A tryptophan, the only one in the target sequence, sat on a strand at a binding site otherwise built from helices and loops. The target was a bacterial CoA-binding domain-containing protein, and the binder was a nanobody.

Target sequence: MEPQTEEIKQLEGSRTIAVVGFSPRPERPSHYVAKYLQEVGYRIIPVNPTLEEGLGERCYPDLESIPDQIDMVDIFRRSEFVGPVVDSAIEIGAKFVWMQDGVVDEKAAERATASGLSVVMDD

Starting nanobody: EVQLVESGGGLVQPGGSLTLSCAASGFTFGSYFMAWYRQAPGKKRELVAGIAPYGMLFYMDSVKGRFTISRDNAKNSVYLQMNSLRAEDTAVYYCAAIPASDDADGDDSDYWGQGTLVTVSS

This is the structural model for those sequences.
């Protein structure tokens, strides 16, 4: 399972992670993955236009409204929404974009790579 | 047709061990978060343990150090090894598959098993 190791290595290079598609429901992966990352020391900025707060942090409606520098954008969105999120990650100057396994937008990945971002995709 | 079939539940004494198994079919197993949830009578369903497609492990605090989740992608199976069982672990345990693209409103895309009962009683 080589993608697991690569994903872990890229997390080590990040300090602040925006979680796009964050859920307020603790039983959802978009919540408990974010909570776990926060517990191990990453700063988590939840992104969900329907929420004001998550995991004790201010929740933002989109990546562009975040005033802080974002190292990694972790995407928990359906594939049809991944492209726009990647474009926003490029615009805000993120270093890494994580596309979840089974959700691949090759054109968006190409745009991110051409802009100098590191793209994590599961095969 | 998607199927998640749990097995391994039963009656066990406090301090004992059980291994739960979940066999999956009908979907791309490697693309999903696999998880065990449990529901005791009169309680809300709660996450017990989860395993990401990329291998990160997640546990609720009360089971850390006692339970171990693992997956076998070649067999499309997920397991929960439960050690040092306590009466409060008594519940119906459910295997679940949640898409890696977990949208905040994406409940309709989840797959669930029928559940297997674990009873911890002397």
């Amino acid at each position: 399972m080589e993608p697991q190791t690569e994903e872990i290595k890229q997390l080590e290079g990040s300090r602040t992670i925006a979680v796009v598609g964050f859920s307020p429901r603790p039983e959802r992966p978009s919540h408990y993955v974010a909570k776990y990352l926060q517990e191990v020391g990453y700063r988590i900025i939840p992104v969900n236009p329907t929420l004001e707060e998550g995991l004790g942090e201010r929740c933002y409606p989109d990546l562009e409204s975040i005033p802080d520098q974002i190292d990694m954008v972790d995407i928990f969105r359906r594939s049809e929404f991944v492209g726009p999120v990647v474009d926003s990650a490029i615009e805000i100057g993120a270093k890494f974009v994580w596309m979840q396994d089974g959700v691949v937008d090759e054109k968006a990945a190409e745009r991110a790579t051409a802009s100098g971002l590191s793209v994590v995709m599961d095969d | 047709e998607v199927q998640l079939v749990e097995s391994g539940g039963g009656l066990v004494q406090p301090g004992g061990s059980l291994t739960l198994s979940c066999a999956a079919s009908g979907f791309t197993f490697g693309s999903y978060f696999m998880a065990w949830y449990r529901q005791a009578p009169g309680k809300k369903r709660e996450l017990v343990a989860g395993i990401a497609p990329y291998g990160m492990l997640f546990y609720m605090d009360s089971v850390k150090g006692r339970f171990t989740i693992s997956r076998d992608n070649a067999k499309n199976s997920v397991y929960l090894q439960m050690n040092s069982l306590r009466a409060e672990d008594t519940a119906v345990y459910y295997c679940a598959a949640i898409p890696a693209s977990d949208d905040a409103d994406g409940d309709d895309s989840d797959y669930w098993g029928q559940g297997t009962l674990v009873t911890v009683s002397s």

All structures and binding changes here were computed rather than measured, and came from a structure prediction model's assessment of each variant's interface. Each variant made one swap in the baseline, the best design up to that point. Residues are numbered sequentially along each chain, not by an antibody scheme.

With A100L, in the binder's CDR3, computed binding went down. Neither the starting design nor this variant could be placed reliably on the target, so no contact explained why the larger leucine fared worse. Ala100 stayed.

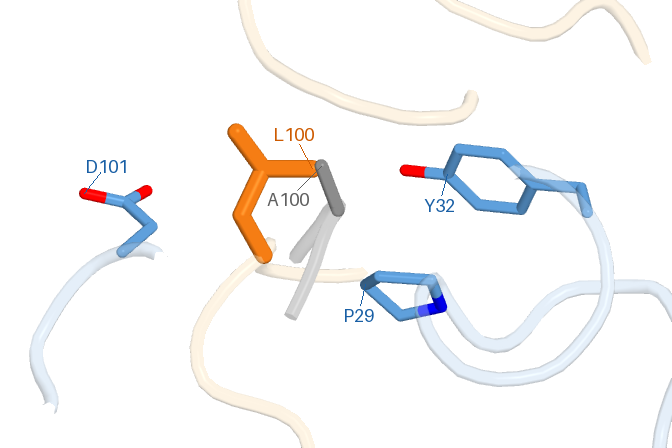
A100L near target Pro29, Tyr32 and Asp101, with the old binder laid onto the new pose, the old side chain gray, the new one orange and target residues blue. These views use one predicted model apiece and draw its polar contacts as dashes; a bond that most other predictions lack is treated as absent in the text.

P53S, in CDR2, sent computed binding sharply up and became the baseline. The proline design had no dependable pose, whereas Ser53 hydrogen-bonded to target Asp101 through both its backbone and its side chain. Proline has neither a backbone NH nor a hydroxyl, so serine probably supplied the donors that this acidic loop residue needed.

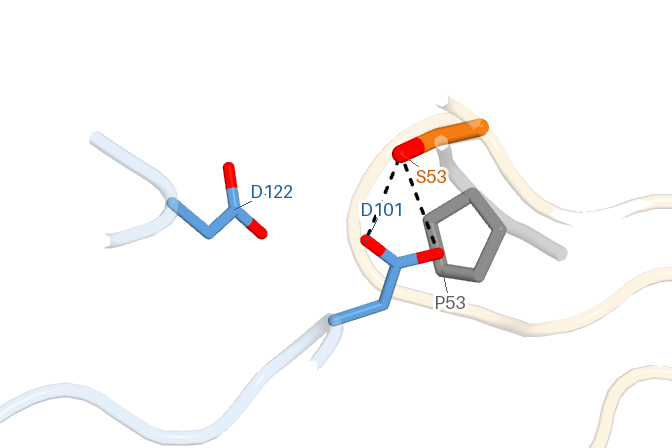
P53S with target Asp101 and Asp122.

M56Y, also in CDR2, was expected to hurt badly. Met56 had rested against target Tyr36 and Leu37, and with tyrosine the model no longer settled on a pose. A rigid ring may not have fitted where a flexible methionine could adapt to the helix surface.

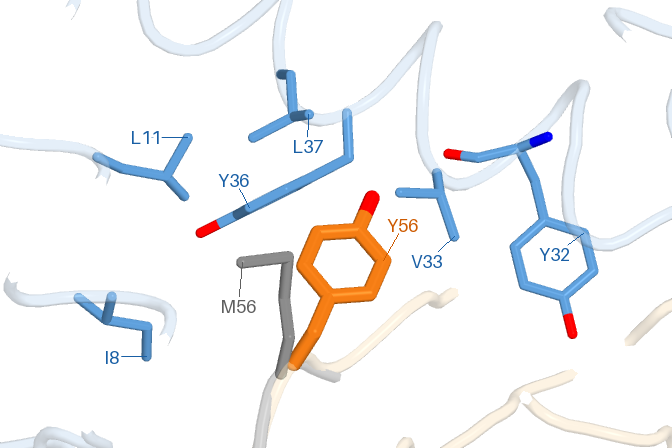
M56Y laid onto the earlier pose, with target Ile8, Leu11, Tyr32, Val33, Tyr36 and Leu37.

At the next CDR2 position, L57R was expected to help, and it was carried forward. Leu57 had only grazed target Tyr36. Arg57 brushed both Tyr36 and Met1 of the target, while binder Met56 lost its packing against target Leu37. Such light contacts did not explain the gain, though arginine generally suits an exposed position better than leucine does.

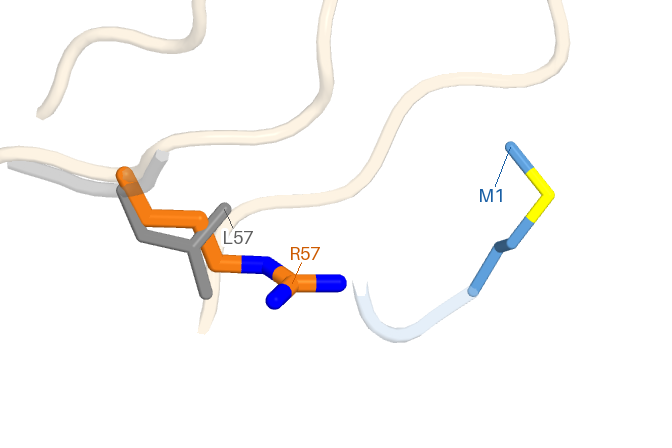
L57R with target Met1.

Computed binding went up with G30R, in CDR1, which joined the baseline. Gly30 had lain just within reach of target Asp101 and Asp122, and Arg30 extended that light contact to Asp123. No salt bridge formed, but a positive charge near this acidic patch was plausibly favorable. Elsewhere, binder Phe33 traded target Tyr32 for Gln100, which binder Ala100 no longer pressed against.

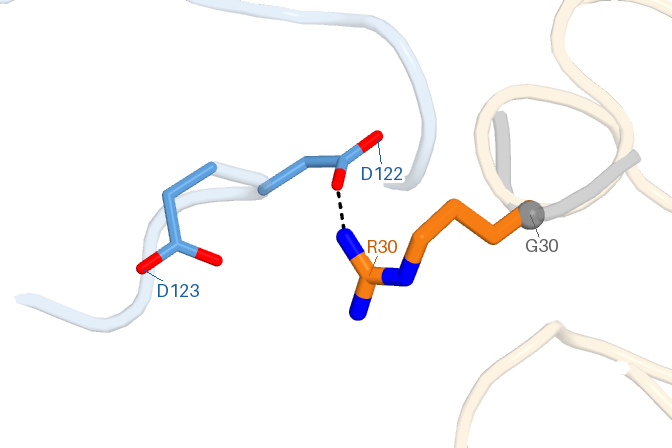
G30R with target Asp122 and Asp123.

The CDR1 swap F33E drove computed binding far down. Phe33 had nestled among target Pro29, Val33, Gln100 and Asp101, and the glutamate variant could not be placed with confidence. The swap removed a broad nonpolar surface and would have put a negative charge near target Asp101, either of which could have been costly.

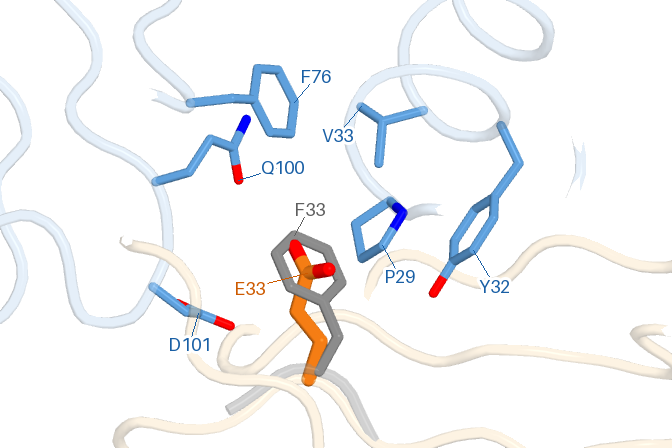
F33E laid onto the earlier pose, with target Pro29, Tyr32, Val33, Phe76, Gln100 and Asp101.

In CDR3, S101I was expected to hurt a great deal. Ser101 had formed a backbone-to-backbone hydrogen bond with target Phe76 while lying against Arg77 and Arg78. Isoleucine kept the packing, but the bond passed to binder Asp102, which lost its hydrogen bond to target Ser23 and its salt bridge to Arg25. Binder Asp103 also lost its bond to the target Arg78 backbone. The bulkier residue seemed to have shifted the loop.

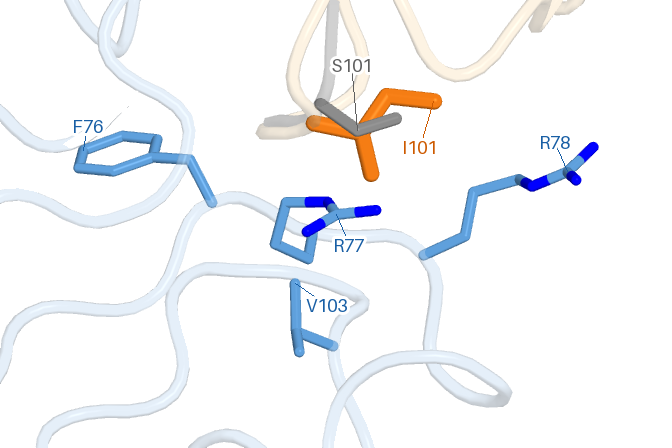
S101I with target Phe76, Arg77, Arg78 and Val103.

Further along CDR3, G106Y took computed binding steeply down. Glycine and tyrosine alike only skimmed target Arg28. Yet binder Asp102 lost its links to target Ser23 and Arg25, and binder Ser101 came away from target Arg77. New contacts, including a bond from binder Asp102 to the target Ser30 backbone, did not compensate. Glycine may have allowed a loop shape that tyrosine could not.

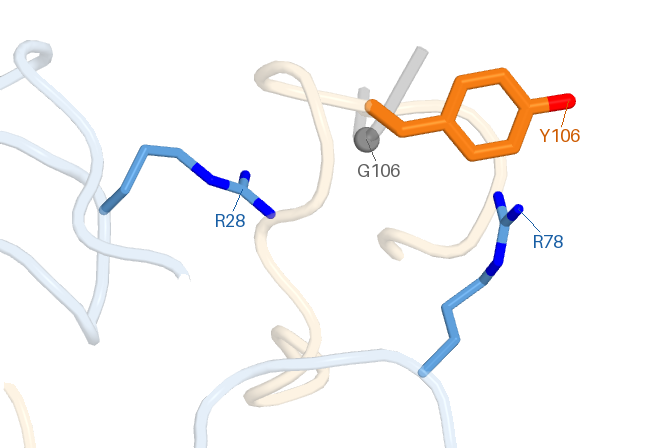
G106Y with target Arg28 and Arg78.

S31T, in CDR1, was expected to hurt. Ser31 had hydrogen-bonded to target Asp122 and, backbone to backbone, to target Gly102. Threonine kept the backbone bond but lost the one to Asp122, although it too carries a hydroxyl.

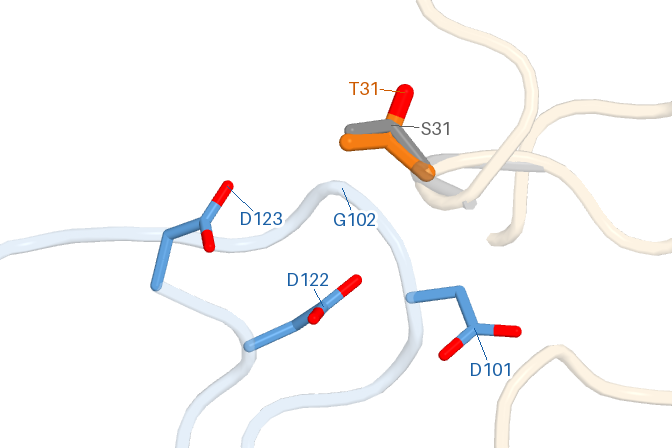
S31T with target Asp101, Gly102, Asp122 and Asp123.

At the same position, S31R left computed binding about level, and the baseline kept serine. Arg31 leaned on target Gly102 without serine's hydrogen bonds, so a missing bond alone could not account for the threonine result. Perhaps arginine's charge, near the target's aspartates, offset the loss.

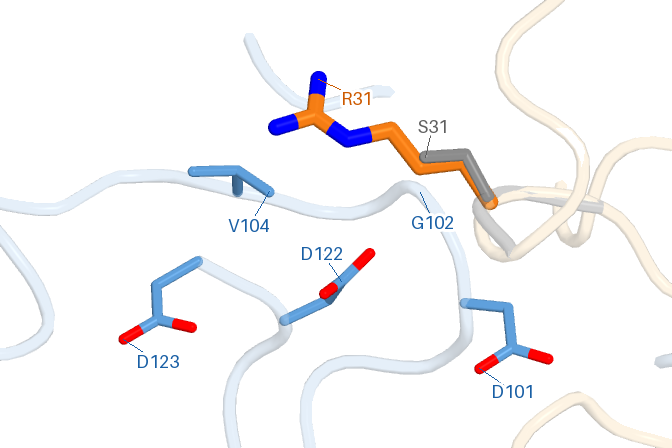
S31R with target Asp101, Gly102, Val104, Asp122 and Asp123.

When F58A was made in CDR2, computed binding went far down. Phe58 had covered target Tyr32, Val33 and Tyr36 along one face of a helix, and with alanine no reliable pose emerged. A methyl group was presumably too small to span this aromatic, nonpolar patch.

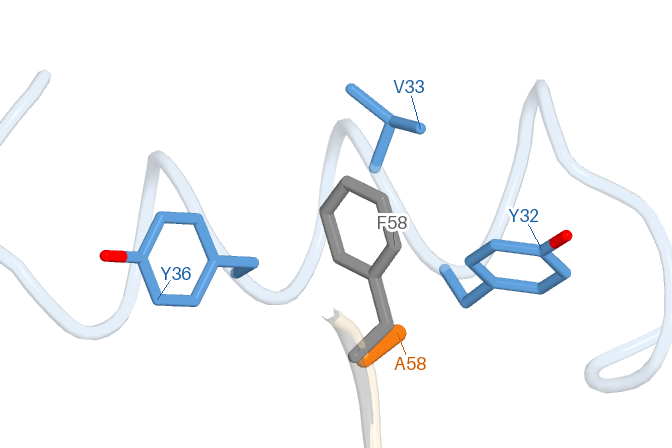
F58A laid onto the earlier pose, with target Tyr32, Val33 and Tyr36.

The CDR3 swap D103W was expected to hurt severely. Asp103 had formed a salt bridge with target Arg77 and a hydrogen bond to the Arg78 backbone. Trp103 instead bonded to target Ser23 and lay against Pro24 and Arg25, while binder Asp102 lost its salt bridge to that arginine. In this basic region, new packing was apparently a poor substitute for paired charges.

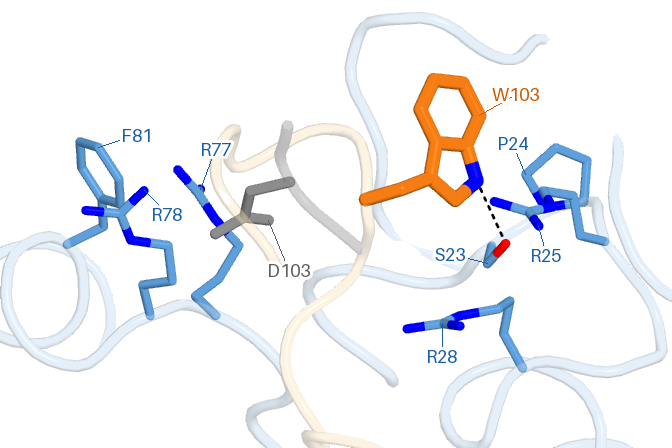
D103W with target Ser23, Pro24, Arg25, Arg28, Arg77, Arg78 and Phe81.

Y54N, in CDR2, brought computed binding sharply down. Tyr54 had fitted against the target's tryptophan, Trp98, along with Glu7, Gln100 and Asp101, and had hydrogen-bonded to Gln100. The variant's placement was uncertain. Asparagine can form hydrogen bonds too, but it likely lacked the ring's reach and surface.

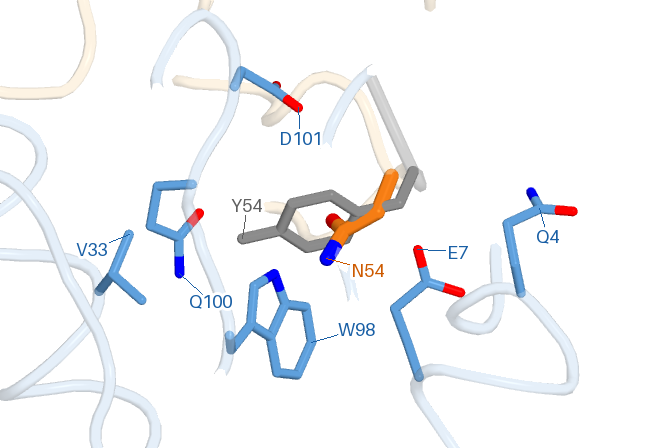
Y54N laid onto the earlier pose, with target Gln4, Glu7, Val33, Trp98, Gln100 and Asp101.

With S101T, in CDR3, computed binding went down, though less than with isoleucine. Thr101 sat against target Phe76, Arg77 and Arg78 but lacked serine's backbone bond to Phe76, and binder Asp103 again lost its bond to target Arg78. Threonine and isoleucine both branch next to the backbone, which suggested that this position had little room for a branch.

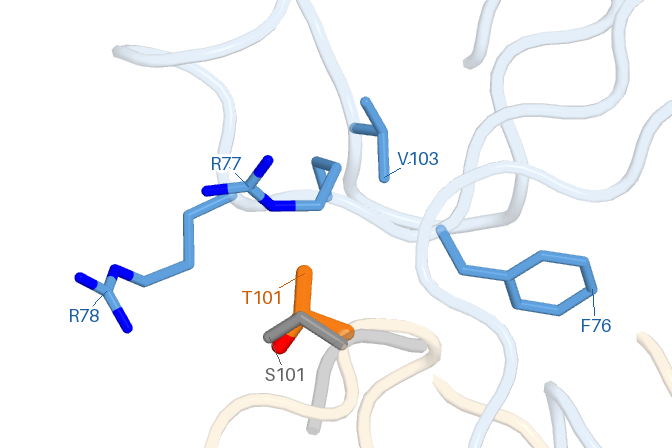
S101T with target Phe76, Arg77, Arg78 and Val103.

F58I, in CDR2, was expected to hurt greatly. As with alanine, giving up the ring that lay on target Tyr32, Val33 and Tyr36 left no trustworthy pose. Isoleucine is sizeable and nonpolar, so the patch appeared to need the flat shape or reach of a ring as well as hydrophobicity.

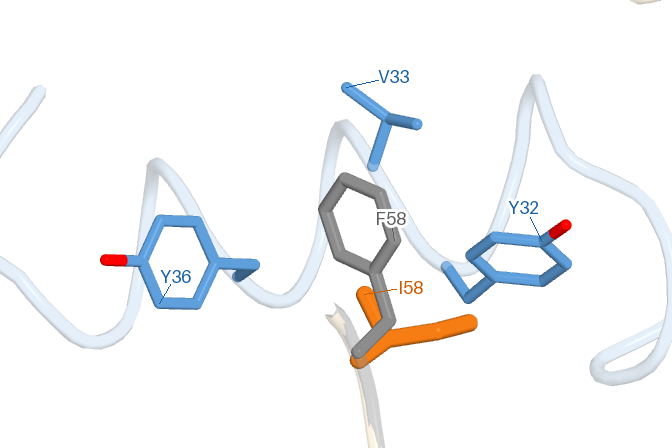
F58I laid onto the earlier pose, with target Tyr32, Val33 and Tyr36.

The best design overall carried P53S, L57R and G30R, and its computed binding was far above that of the start.

Final nanobody: EVQLVESGGGLVQPGGSLTLSCAASGFTFRSYFMAWYRQAPGKKRELVAGIASYGMRFYMDSVKGRFTISRDNAKNSVYLQMNSLRAEDTAVYYCAAIPASDDADGDDSDYWGQGTLVTVSS

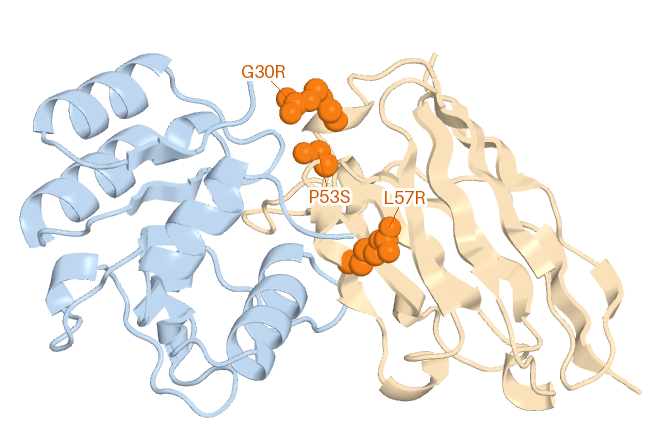
The whole final complex, with the target pale blue, the binder pale orange and the side chains that differ from the start as orange spheres.

Taken together, the predictions favored a binder with hydrogen-bond donors at position 53, where serine met target Asp101, and with aromatic rings nearby. Binder Phe33 lay against target Pro29 and Val33, binder Tyr54 against target Trp98 and Gln100, and binder Phe58 on the target helix bearing Tyr32 and Tyr36. Flexible methionine was preferred at binder position 56, and arginine at the lightly contacting positions 30 and 57. At position 31, serine and arginine did about equally well.

In CDR3, the predictions favored small residues at Ala100, Ser101 and Gly106, with acidic Asp102 facing target Arg25 and Arg28, and binder Asp103 facing target Arg77. They argued against proline at binder position 53, tyrosine at 56, branching next to the backbone at 31 or 101, replacing the rings at 33, 54 or 58, and adding bulk that disturbed the hydrogen bonds and salt bridges of CDR3.